Mutating a helical minibinder against dihydrofolate reductase

The binder covered a stretch of helix and neighboring loops on dihydrofolate reductase from Eubacteriales, a surface where lysines and arginines surround a hydrophobic patch. All structures and binding effects described here were computed rather than measured.

Target sequence: MIAIAAVDRNWAIGYKGELLISLPEDQKGVFRKYTSGNTVAFGRKTLQTFKDEKLLPKRVNIILTRNESFEKEGAVILHNEDQLRDYENSHPDEKIFLIGGAEVYRTMLHLCDEAIITYINKEFTADAYFPNLDELEDWELSEVEPEVVSAVGVSFNVRHYKRIIN

Starting binder, 74 residues: NEEELEEEFEEEDRRFEEEIAEFVEEMRRRIIRNGGSPEDLARLLKIAADGAVRMMAMGYPPEDLKEHIERALQ

Folding the sequences together gives this model.
Amino acid sequence: MIAIAAVDRNWAIGYKGELLISLPEDQKGVFRKYTSGNTVAFGRKTLQTFKDEKLLPKRVNIILTRNESFEKEGAVILHNEDQLRDYENSHPDEKIFLIGGAEVYRTMLHLCDEAIITYINKEFTADAYFPNLDELEDWELSEVEPEVVSAVGVSFNVRHYKRIIN
Amino acid sequence: NEEELEEEFEEEDRRFEEEIAEFVEEMRRRIIRNGGSPEDLARLLKIAADGAVRMMAMGYPPEDLKEHIERALQ
């Protein structure tokens, strides 16, 4: 699986349930570009941030929840990491993107072999974080795309990480 | 396929933006008629611009953004 996230200099991803900043060049040029036509996996709290809890169009939606009674028409409901691993193994033609939130990244990152990280060259007030891949021995930075200067006045680089498997 | 996907995004974005631009102009006229301030107009434009990018990235139709704008202005 592939983790995808936008982080600040401290690997922050959100504050009070909201994005740190709205970046058009990231939302369309990274998030939509990579996830459209593919599979996305996310926690129930992330679903609650979508417009009227509507699934993301043009994607297979996997909702990760420990609530065995949870139902959402049109979604794949999975309850633990073993079920998510089994789903990936039984769908080898699907690219699966882990898209958040913080708890899902923290608990499921070990299932990912790659991460696509929009690294924003600013610090924000935050209460939610992505694990700092630069501090993890089993992850390595494999590519840094050229700097993008956003119309909103900040810059970022898209970083590609790969998990080291021995 | 990547070239075809980009062309589809550009066409969808153009149609989305045209429809939202018409709606925002109507909302702008309503704000002015009701004695709204420059701050009210700036808020409308920001909500519409930020919402458009998010809704297009997520793949939602322009009707969802129109609802969002209406609720935010109440």

In the binder's first helix, F9 rested on target R32 and S36, while E12 and D13 paired with positive charges. In the second, V53 and A57 lay against the target helix around Q27, and M58 met target F50 and L56. Binder Y60 and the third helix covered the loop around target K51. Each variant was made from the best binder so far, called the template.

The first variant was E12L/E67D. E12 had formed a salt bridge with target K58, and E67 with target K51. The pair seemed to enhance predicted affinity and was carried forward. L12 had no stable partner, but binder L5, E8 and F9 now engaged K58, E8 through a salt bridge. The shorter D67 kept its bridge and also packed against K51, though it remained near the like charge of target D52. Either mutation could have supplied the gain.

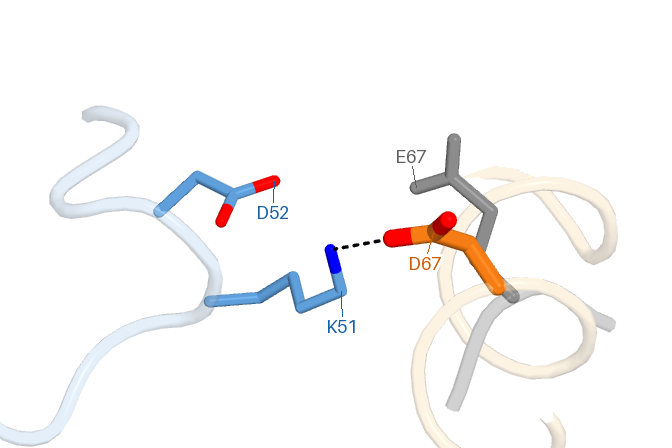
E67D beside target K51 and D52, with the old side chain in gray, the new one in orange and target residues in blue. Each close-up shows one of several predicted models, with close polar atoms joined by dashes; the text follows the consensus of the predictions, so the two can differ.

V53R replaced a valine lying against target P24 and Q27. The modelled complex was likely far looser than with the template. No reliable binding arrangement emerged, perhaps because a long, positive side chain suited neither this close contact nor the basic surface around it.

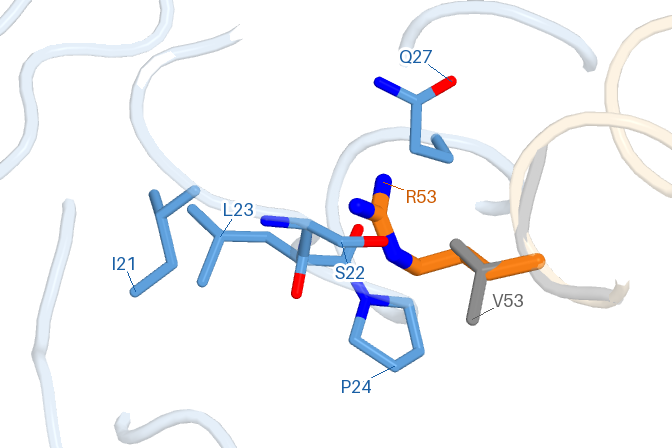
V53R laid onto the template's pose, near target S22, P24 and Q27.

F9A/D13W changed the ring touching target R32, S36 and K58 and the aspartate bridging target K28 and R32. The predicted outcome was a large loss of binding, and the binder could not be placed with confidence. Losing the ring's packing, the charge pairing or both could explain it.

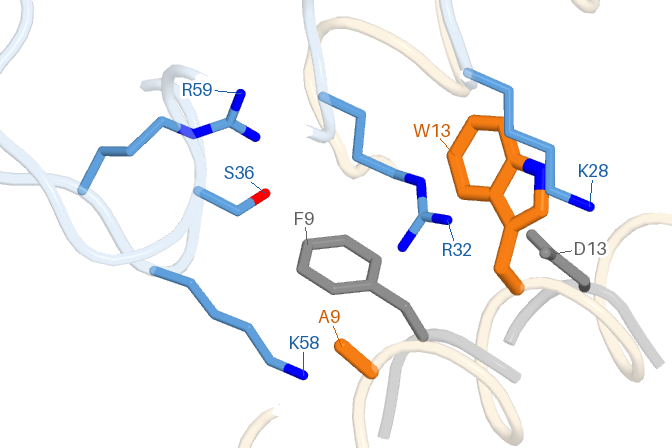
F9A and D13W with target K28, R32, S36 and K58.

E8L/F9W replaced the glutamate paired with target K58 and enlarged the ring lying on target R32, S36 and K58. Predicted association was strongly disfavored relative to the template. With no dependable structure, this variant alone could not show which mutation was responsible.

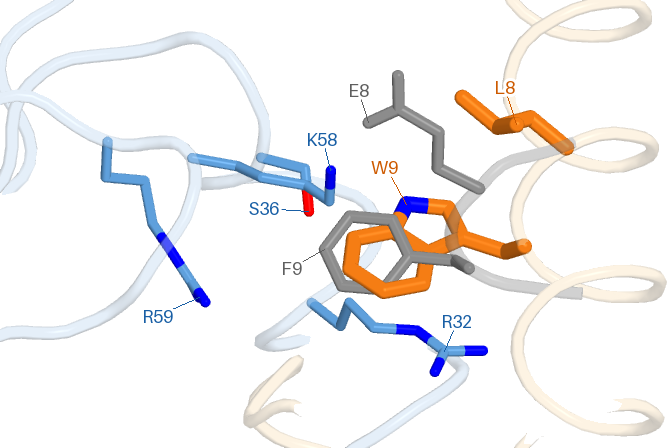
E8L and F9W with target R32, S36, K58 and R59.

D50S/A57V altered an aspartate that grazed target S22 and an alanine set against target Q27. The pair seemed to diminish predicted affinity sharply, leaving the binder's position uncertain. A branched valine may have crowded the alanine's site, although its effect was not isolated.

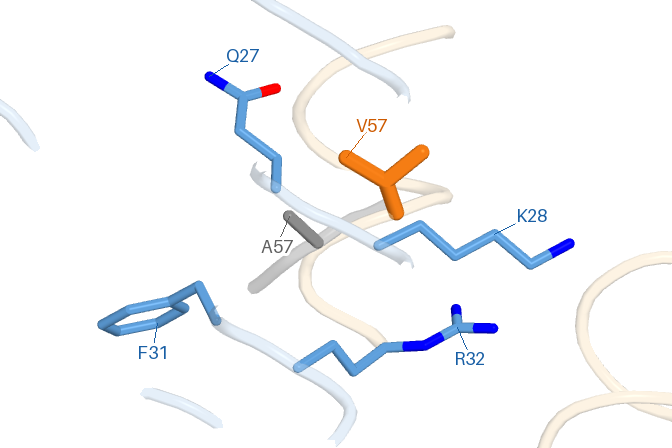
A57V among target Q27, K28, F31 and R32.

D50A/H68Y changed the same aspartate near target S22, along with a histidine resting on target K51. The computed complex was likely much looser than the template's. No trustworthy arrangement was found, and the modest original contacts did not explain so large a loss.

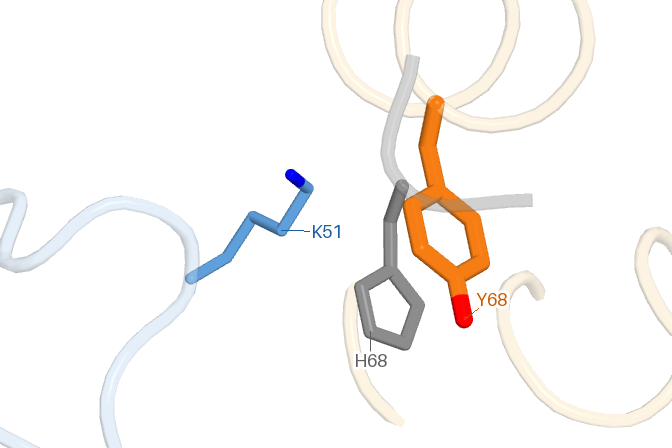
H68Y beside target K51.

F9Y/D13Y put tyrosines in place of the ring on target R32, S36 and K58 and the acid paired with target K28 and R32. The expected result was a large loss of binding, with no convincing placement. Both variants lacking D13 had now fared badly, suggesting that its charge mattered, but both had also changed F9.

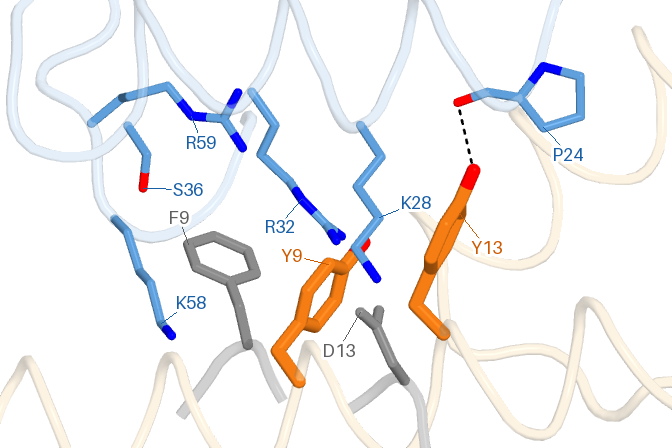
F9Y and D13Y with target K28, R32, S36 and K58.

E8M/A57F replaced the salt-bridge partner of target K58 and the alanine on target Q27. Association was predicted to be heavily disfavored relative to the template. M8 touched K58 without pairing charges. F57 spread over target P24, Q27 and K28 and made a backbone hydrogen bond to target R32, while binder M58 reached target F31. However, binder L5, V53 and R54 lost contact with target K58, Q27 and T49, respectively. The ring may have shifted the binder, and the missing charge may have added to the cost.

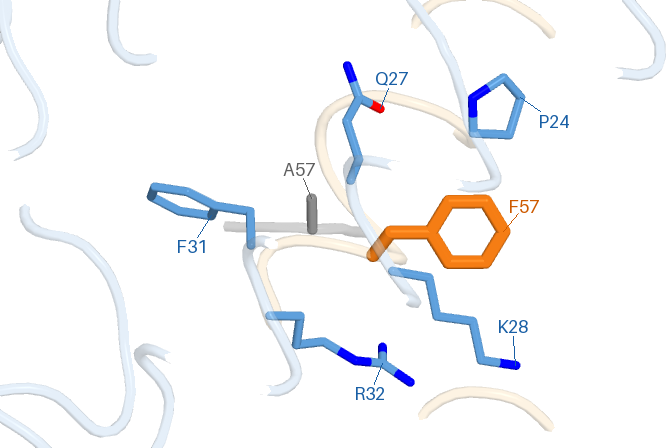
A57F among target P24, Q27, K28, F31 and R32.

F9W, on its own, enlarged the ring that lay on target R32, S36 and K58. It seemed to enhance predicted affinity greatly and joined the template. W9 kept those contacts, reached target R59 and hydrogen-bonded to S36, while binder D50 and D64 settled against target S22 and K51, respectively. Tryptophan offers a broad face to arginine and lysine side chains, plus a hydrogen-bond donor that phenylalanine lacks, and both probably helped. In hindsight, this implicated E8L in the loss seen with E8L/F9W.

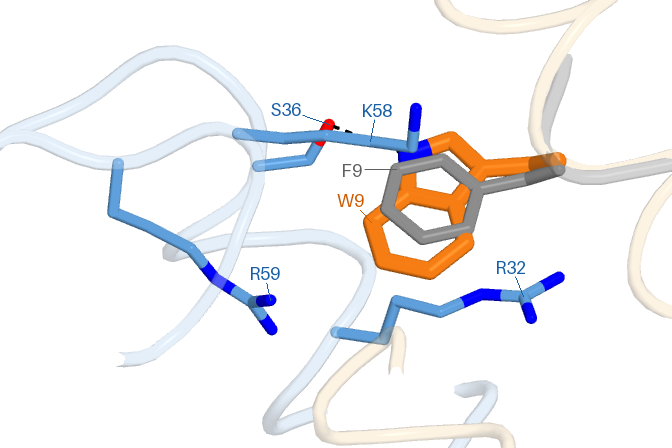
F9W with target R32, S36, K58 and R59.

E8N swapped the glutamate bridging target K58 for a shorter, neutral amide. The modelled complex was likely looser than with the template. N8 only brushed K58, and binder D50 lost its packing on target S22, although binder L5 reached target S36. This single mutation gave the clearest evidence that the salt bridge was useful, in line with the leucine and methionine variants.

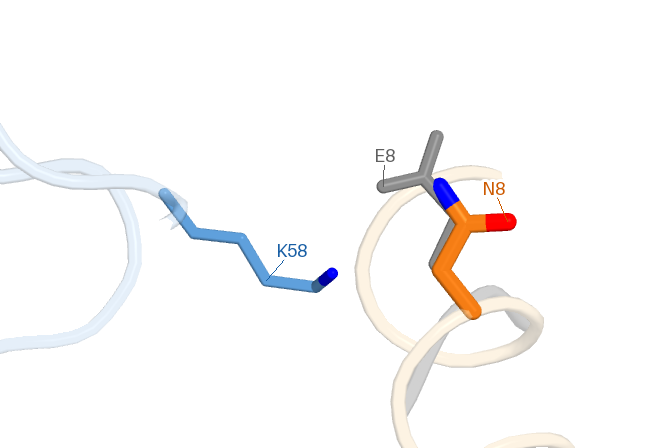
E8N beside target K58.

W9L/M56I changed the tryptophan spanning target R32, S36, K58 and R59, and a methionine whose backbone hydrogen-bonded to R32. The computed outcome was a large loss of binding, without a reliable structure. Leucine probably could not replace the ring's surface or hydrogen bond, and isoleucine, which branches near the backbone, may also have disturbed the second helix.

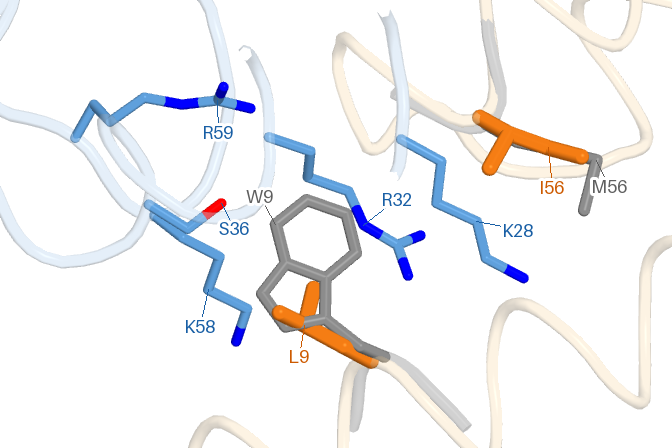
W9L and M56I with target K28, R32, S36, K58 and R59.

V53I/A57I enlarged the valine on target S22, P24 and Q27, and the alanine that touched Q27 and by now made a backbone hydrogen bond to target R59. Predicted association was strongly disfavored relative to the template. I53 retained only P24. I57 touched target P24, Q27 and K28 but lost the bond to R59, and binder D64 and D67 no longer packed against target K51. The added bulk may have kept the helix from seating closely.

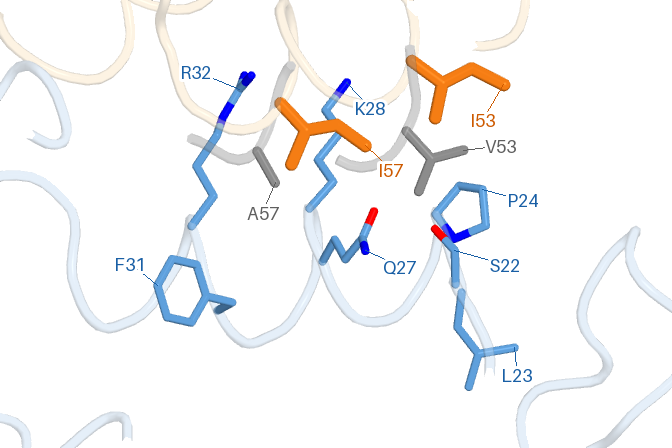
V53I and A57I with target S22, P24, Q27 and K28.

R71W replaced an arginine that paired with target D52 but sat near the like charge of target K51. It seemed to diminish predicted affinity. W71 found no lasting contact, binder D67 lost its packing and salt bridge with K51, and binder D50 slipped off target S22. The arginine's bridge probably helped hold the third helix in place, outweighing the repulsion.

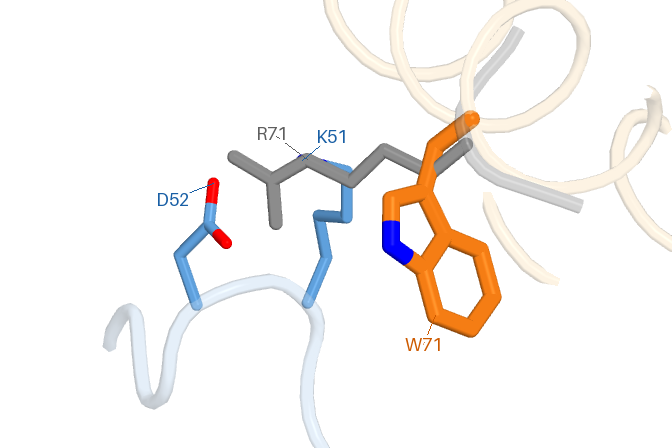
R71W beside target K51 and D52.

L45E/A49Y changed two second-helix residues that had made no consistent contact with the target. The modelled complex was likely tighter than the template's, and both mutations were kept. Y49 lay against target S22 and V152, and binder D50 gained a hydrogen bond to S22, while E45 remained out of contact. The tyrosine plausibly extended the interface at its edge, but neither mutation was tried alone.

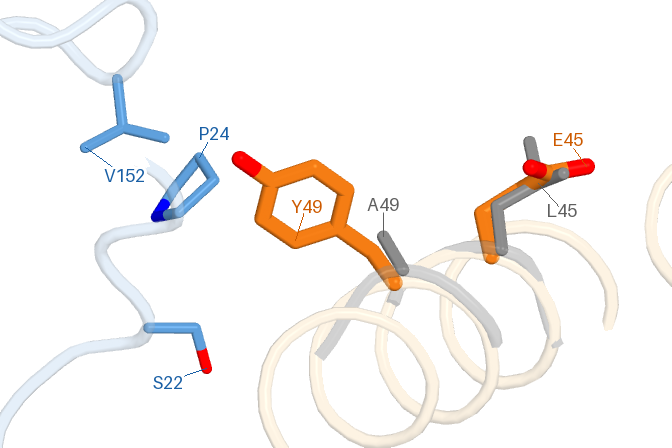
L45E and A49Y with target S22, P24 and V152.

A57L lengthened the alanine that touched target Q27 and bonded through its backbone to target R59. The predicted outcome was a large loss of binding. L57 contacted target P24, Q27 and K28, and binder M58 reached target F31. Yet the bond to R59 disappeared, as did the backbone bond from binder M56 to target R32 and the packing of binder D64 and D67 on target K51. Extra bulk probably propped the binder away from the surface, a reading that also fitted the valine, phenylalanine and isoleucine variants.

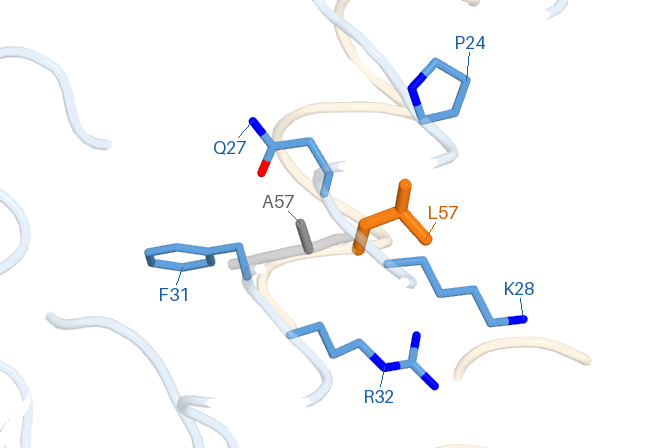
A57L among target P24, Q27, K28, F31 and R32.

V53Y/Y60Q changed the valine on target S22, P24 and Q27, and the loop tyrosine that covered target K51, K54 and P57 and hydrogen-bonded to the K54 backbone. Association was expected to be far less favorable than with the template, and no clear binding position emerged. Crowding at position 53 and loss of the ring at position 60 were both plausible causes.

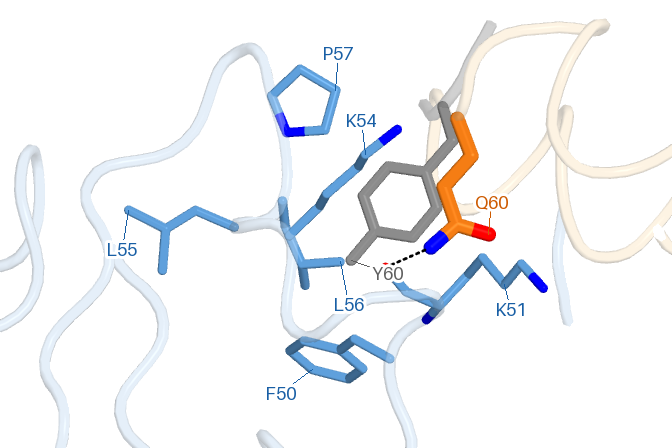
Y60Q with target F50, K51, K54 and P57.

The best design overall carried F9W/E12L/L45E/A49Y/E67D. Its interface was modelled with confidence, and it was predicted to bind far better than the starting binder.

Final binder: NEEELEEEWEELDRRFEEEIAEFVEEMRRRIIRNGGSPEDLARLEKIAYDGAVRMMAMGYPPEDLKDHIERALQ

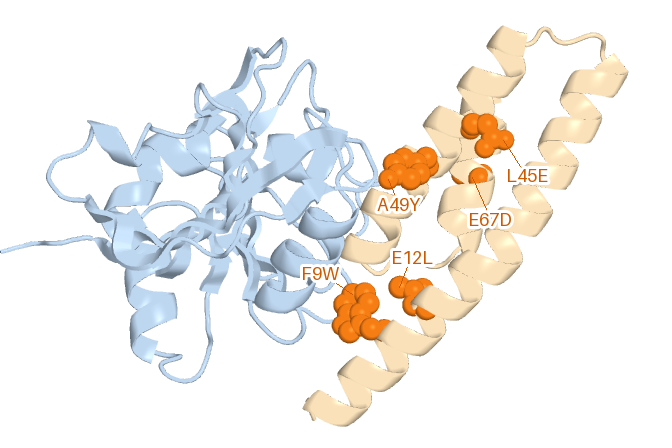
The final complex, with the target in pale blue, the binder in pale orange and side chains that differ from the start as orange spheres.

Against this target, the predictions favored a binder that answered the surface charges: E8 facing target K58, D13 facing target K28 and R32, D64 and D67 along target K54 and K51, and R71 opposite target D52. They favored tryptophan at binder position 9, where it could both pack and hydrogen-bond. The best design also placed Y49 over target S22 and V152, Y60 along the target loop and M58 on target F50 and L56, though their separate contributions, like those of D13, D64 and D67, were not isolated.

At the center, the predictions favored small side chains, valine at binder position 53 and especially alanine at 57, which apparently let the backbone approach target R32 and R59. They disfavored removing the charges at binder positions 8 and 71, and adding bulk at 53 or 57, even when the larger side chain touched more of the target.